Editing a minibinder against a bacterial HTH arsR-type domain-containing protein

The target is a bacterial HTH arsR-type domain-containing protein.

Target sequence: MAVHKKEAFSQAEQDLAAFAKALAHPARIAILKVLAEKCECICGEIVEILPLAQSTVSQHLKELKEAGLISGSIDGPRSCYCINYEAFKKMGSSFQGLMDAMKDPGTKCC

Starting binder: SPALAALAPFLKPMRAFLYLVSVDVLREERRERGEEGEEVEREVRRLAEKTAKDVADMFGRIFLREILENQ

Co-folded model of the target and the binder:
């Protein structure tokens, strides 16, 4: 079941859905805003700015990194995280493709 | 800015899309905690609107930077 259902969707559809889901949390958006302002941050700097426990920030950073929205540049407790601007540009293009497919279908369904 | 205004036809639908996704995600997260009701729904929509706006603004900044650097 799972393999057939997964392969029935294009990579672009899967990527756009994963991207949207990764962004759909206010804590992750707050983290991204901190990274956008400071260019790069270690986890401890984010914890000092945001009203979130360190374990919560670490989990959200992991989720953002797994979705490809941020990257880490230094190993260990001083790992710096920064926004993956290419991932955002790629997902913006994928979103534009979705918008193009939906524009003016010619038939009113609702 | 005129360049930012030119991005509006792209950013407005993106903001609407992200709002809908955020409502679904945030509502489900609240239900997993056993939280329901009109006040919870109102807060979910408030946060979803803020989330969608923030993401759209972030995209606007990224694309505006690309336009200006490629002149």
């Amino acid at each position: 079941m799972a393999v057939h259902k997964k392969e029935a969707f294009s990579q672009a559809e899967q990527d756009l859905a994963a991207f949207a889901k990764a962004l759909a949390h206010p804590a992750r958006i707050a983290i991204l805003k901190v990274l956008a302002e400071k260019c790069e941050c270690i986890c401890g700097e984010i914890v000092e700015i945001l009203p979130l426990a360190q374990s919560t920030v670490s989990q959200h950073l992991k989720e953002l990194k797994e979705a490809g929205l941020i990257s880490g540049s230094i190993d260990g407790p001083r790992s710096c995280y920064c926004i993956n601007y290419e991932a955002f540009k790629k997902m913006g293009s994928s979103f534009q493709g979705l918008m193009d497919a939906m524009k003016d279908p010619g038939t009113k369904c609702c | 800015s005129p360049a930012l205004a030119a991005l509006a036809p792209f950013l407005k639908p993106m903001r609407a899309f992200l709002y809908l996704v955020s409502v679904d995600v945030l509502r489900e997260e609240r239900r997993e905690r056993g939280e329901e009701g009109e006040e919870v729904e109102r807060e979910v929509r408030r946060l979803a609107e803020k989330t969608a706006k923030d993401v759209a603004d972030m995209f606007g900044r990224i694309f505006l930077r690309e336009i200006l650097e490629n002149q």

All structures and outcomes here are computed predictions, not laboratory measurements.

What happens with M to D at position 14 and F to D at position 63? The binder's M14 rests on target F95, and its F63 on target K89 and G92.

Prediction: The modelled interaction gets weaker, so the starting binder remains the working design. The mutant cannot be placed reliably, perhaps because charges replace nonpolar contacts.

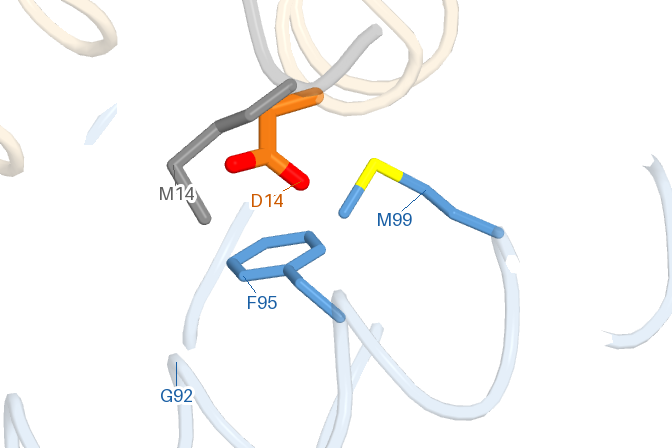
M to D at position 14, old side chain gray and new orange, with target G92, F95 and M99 in blue. Throughout, dashed lines are the polar contacts of just the one model drawn; the description keeps to bonds found in a majority of the models.

What about V to E at position 40 with E to D at position 66? V40 has no stable target contact, while E66 forms a salt bridge with target K89.

Prediction: Predicted affinity is about the same, and neither edit is kept. Position 40 stays out of contact, and the shorter D66 preserves the bridge.

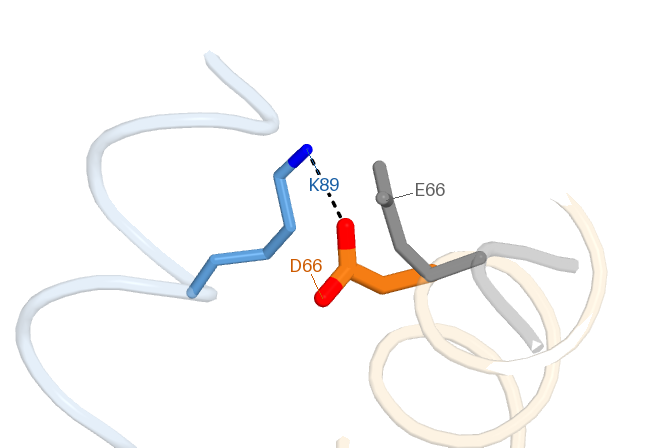
E to D at position 66, beside target K89.

How do M to L at position 58 and F to Y at position 63 fare? M58 touches target L32, and F63 meets target K89 and G92.

Prediction: The modelled interaction holds roughly steady, and the working design stays. L58 adds target F88 while Y63 loses target G92, so gains and losses may cancel.

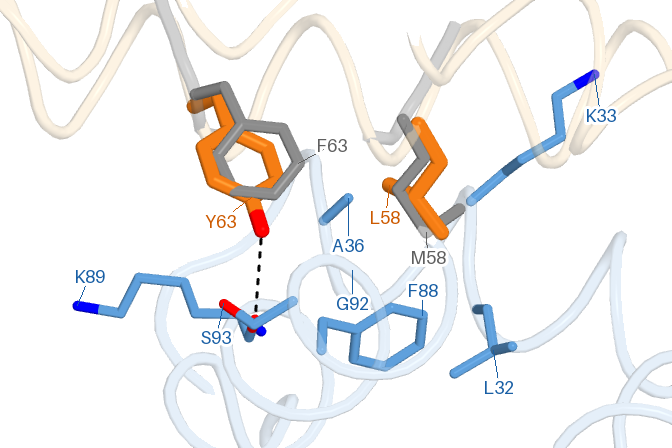
M to L at position 58 and F to Y at position 63, near target L32, F88, K89 and G92.

Does P to Q at position 13 matter? This proline in the binder's first helix lies against target F95 and M99.

Prediction: Predicted affinity is higher, and Q13 joins the working design. It touches the same residues, so contacts do not explain the gain. Removing proline, which lacks a backbone hydrogen bond donor, may steady the helix.

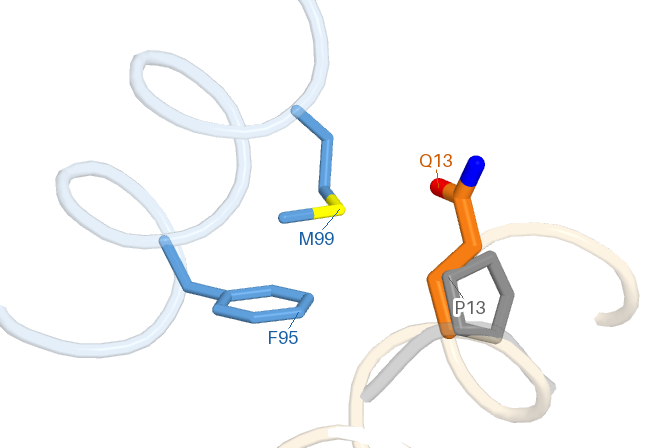
P to Q at position 13, with target F95 and M99.

What follows from F to M at position 17 and F to H at position 59? F17 contacts target A20 and F95, while F59, in the second helix, contacts target F19 and F88.

Prediction: The modelled interaction gets much weaker, and both edits are dropped. No dependable bound arrangement emerges. Polar histidine may suit the hydrophobic surface poorly, though either edit could be responsible.

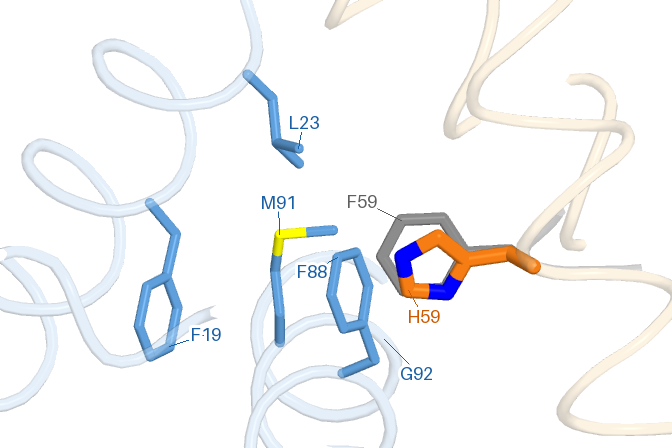
F to H at position 59, among target F19, L23 and F88.

What does E to Q at position 29 do? E29 makes a hydrogen bond to H25 in a target loop.

Prediction: Predicted affinity is much lower, so E29 stays. The mutant's placement is uncertain. Since glutamine is similar in size and can also form hydrogen bonds, the negative charge probably matters.

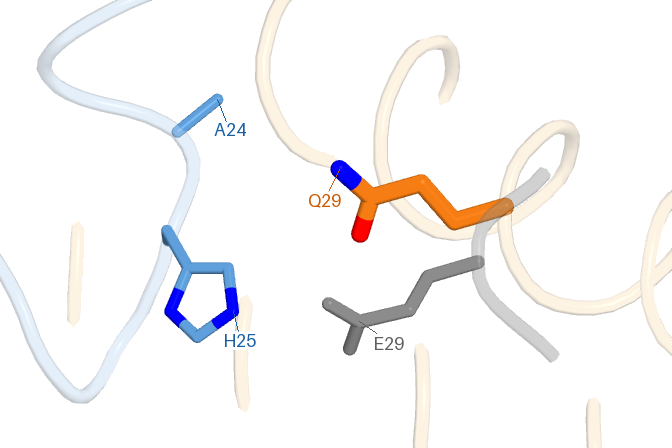
E to Q at position 29, beside target A24 and H25.

How does Q to H at position 13 compare? Q13 sits against target F95 and M99.

Prediction: There is little change in predicted affinity, and Q13 remains. Histidine keeps the same partners, supporting the idea that the earlier gain comes from losing proline.

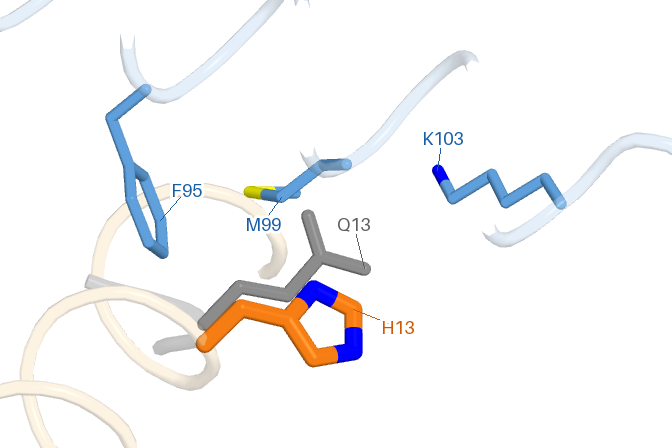
Q to H at position 13, with target F95, M99 and K103.

What about T to Y at position 51 with F to W at position 59? T51 touches target A24 and I29, and F59 target F19 and F88.

Prediction: A much weaker modelled interaction rules this pair out. The complex has no reliable arrangement, possibly because one or both larger side chains crowd the interface.

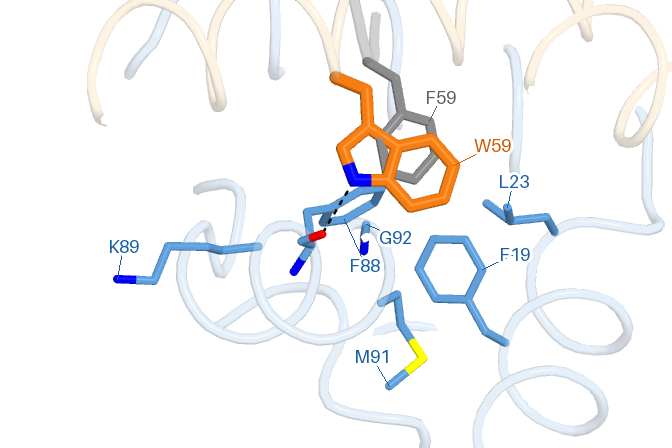
F to W at position 59, among target F19, L23 and F88.

What comes of L to E at position 18 and S to T at position 22? L18 rests on target A20, while S22 only grazes target A24.

Prediction: The modelled interaction gets stronger, and both edits enter the working design. E18 reaches target L23 and hydrogen bonds to the backbone of target A24, while T22 settles against that alanine. Either edit could supply the gain.

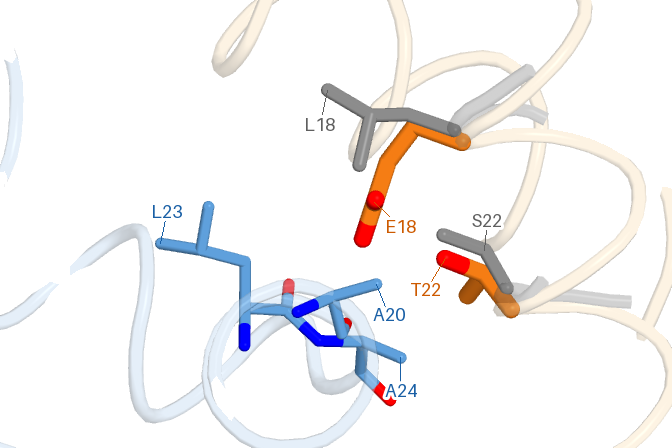
L to E at position 18 and S to T at position 22, with target A20, L23 and A24.

How do E to V at position 18 and V to E at position 25 fare? E18 engages target L23 and A24, and V25 also touches A24.

Prediction: Predicted affinity is far lower, and neither edit is kept. V18 loses steady contact, while E25 forms a salt bridge with target K21. That bridge apparently cannot replace the lost packing and hydrogen bond.

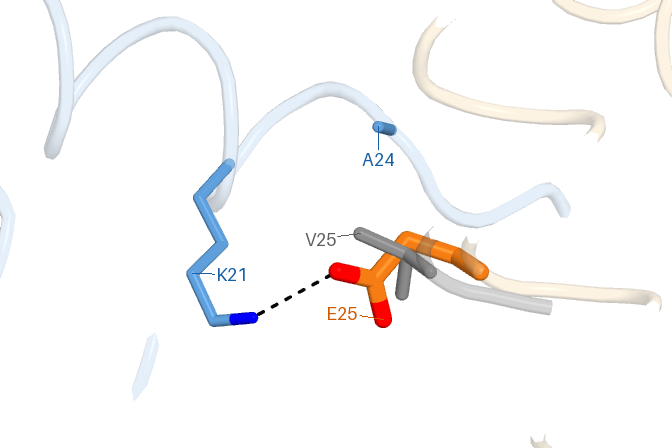
V to E at position 25, near target K21 and A24.

What happens with E to M at position 18 and K to A at position 50? E18 contacts target L23 and A24, and K50 lies near the like-charged target K33.

Prediction: The modelled interaction gets much stronger, and the working design takes both edits. M18 spans target A20, L23 and A24, while A50 makes no lasting contact. Binder V21 also gains target A24, and binder F59 gains target L23. Better nonpolar packing and less charge repulsion may both contribute.

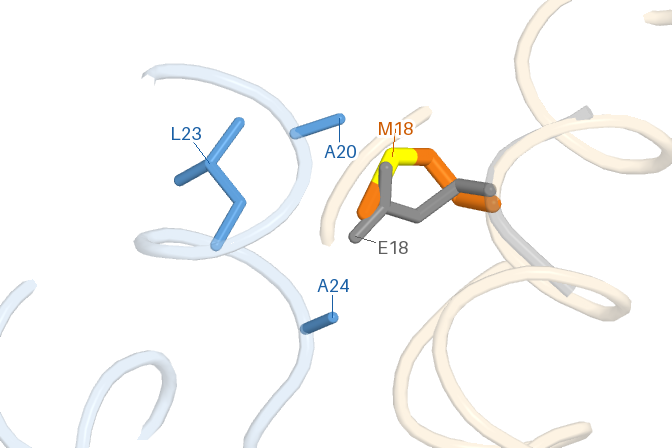
E to M at position 18, with target A20, L23 and A24.

Do T to S at position 51 and D to W at position 54 matter? T51 now only brushes the target, while D54 lies against target I29 and forms a salt bridge with target K33.

Prediction: This mutant has much lower predicted affinity and is set aside. S51 remains marginal. W54 touches target I29, L32 and K33, but the bridge disappears and binder V55, M58 and F59 lose contacts, suggesting that its bulk disturbs the second helix's fit.

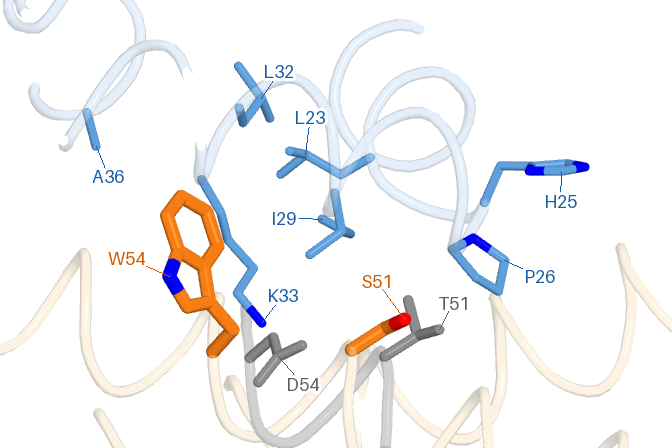
T to S at position 51 and D to W at position 54, near target P26, I29, L32 and K33.

What about F to L at position 10 with M to L at position 18? F10 covers target G92, F95 and Q96, and M18 covers target A20, L23 and A24.

Prediction: The modelled interaction becomes far weaker, so the working design stands. L10 loses target G92, and L18 retains only target A20. Leucine seems to lack the reach needed at one or both sites.

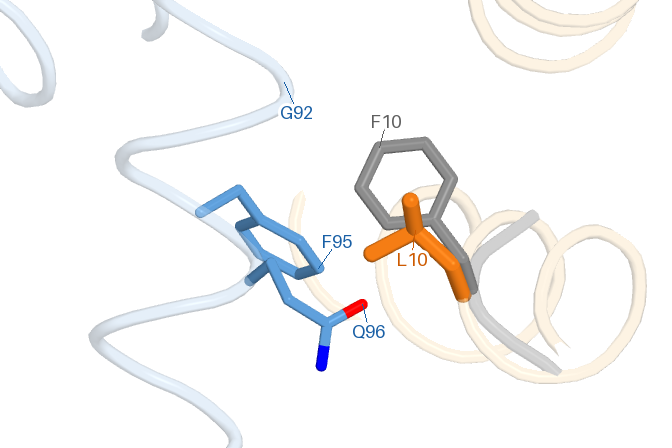
F to L at position 10, with target G92, F95 and Q96.

What does F to V at position 59 do? F59 now nestles against target L23, F88 and G92.

Prediction: Predicted affinity is much lower, and F59 stays. Valine merely skims target F88 and M91, and is probably too small to fill the space.

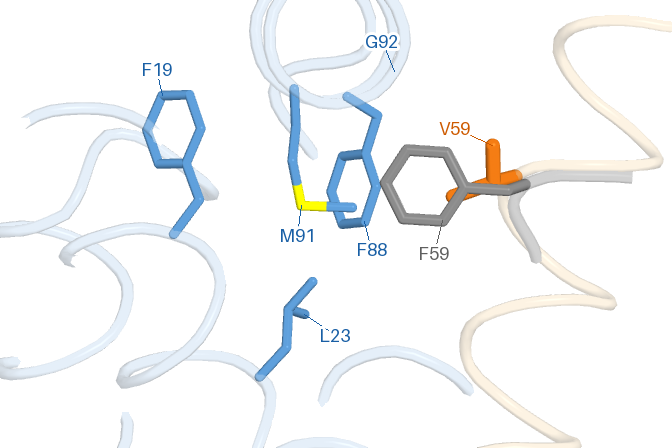
F to V at position 59, among target L23, F88, M91 and G92.

What follows from E to F at position 29 and F to D at position 63? E29 hydrogen bonds to target H25, and F63 leans on target K89 and G92.

Prediction: The modelled interaction gets much weaker, and both edits are discarded. F29 finds no steady partner, and D63 hardly reaches target K89. Losing the hydrogen bond, the aromatic packing or both could explain this.

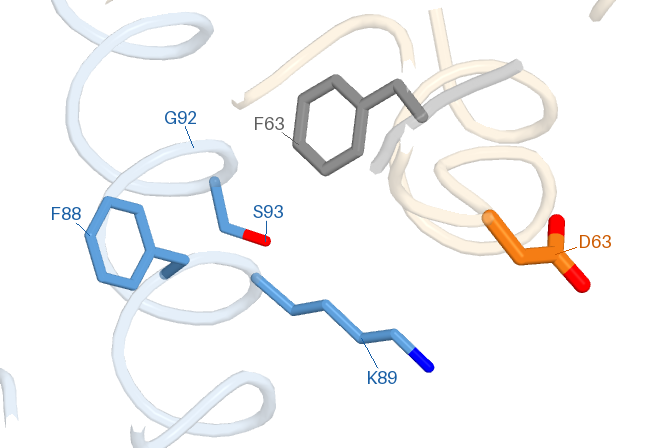
F to D at position 63, near target K89 and G92.

How does A to P at position 16 fare? A16 sits in the first helix without stable target contact.

Prediction: Predicted affinity is essentially unchanged, and A16 stays. P16 also lacks a partner, while binder F59 loses target G92 and binder I62 loses target K89. Proline's cost in this helix apparently depends on its position.

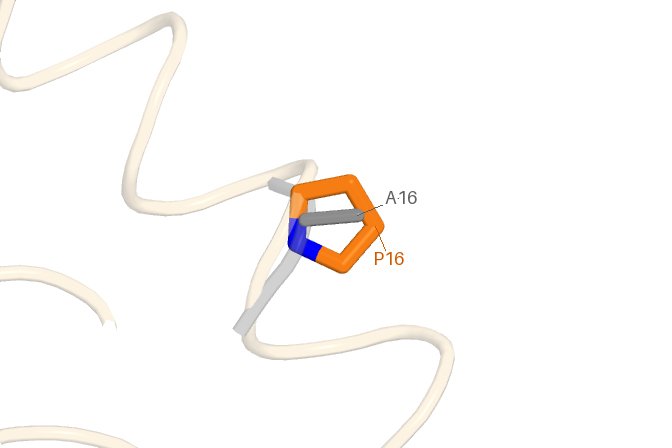
A to P at position 16, with no target residue near enough to draw.

The best design overall carries Q13, M18, T22 and A50, and its predicted affinity is much higher than the starting binder's.

Final binder: SPALAALAPFLKQMRAFMYLVTVDVLREERRERGEEGEEVEREVRRLAEATAKDVADMFGRIFLREILENQ

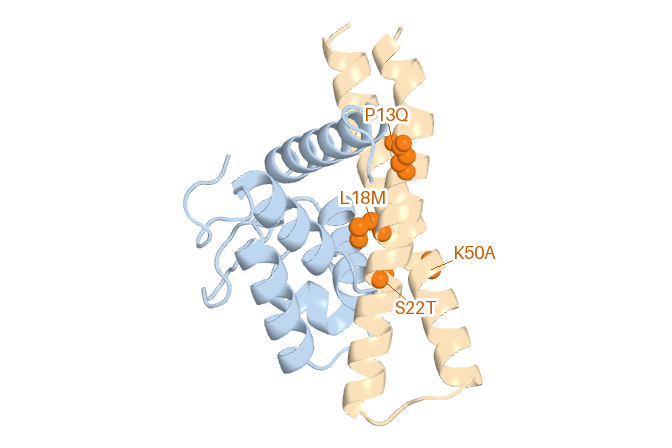
The final complex, target pale blue and binder pale orange, with side chains that differ from the start as orange spheres.

The predictions favor a broad nonpolar face spread over both binder helices. On the first, F10, M14 and F17 gather around target F95, with glutamine or histidine preferred to proline at position 13. M18, V21, T22 and V25 cover the target's A20, L23 and A24 patch. Position 18 appears to suit a long, flexible side chain better than leucine or valine, although it is never edited alone. On the second helix, V55, M58, F59, I62 and F63 continue the face. Phenylalanine is favored at position 59, where valine fares poorly, as do histidine and tryptophan in paired edits.

Around this face, the predictions favor acidic binder residues: E29 at target H25, D54 at target K33, and E or D at position 66 for target K89. They argue against neutralizing position 29. Less certainly, because the evidence comes from paired edits, they also argue against positive charge at position 50, bulky rings at 51 or 54, and acids at 14, 25 or 63.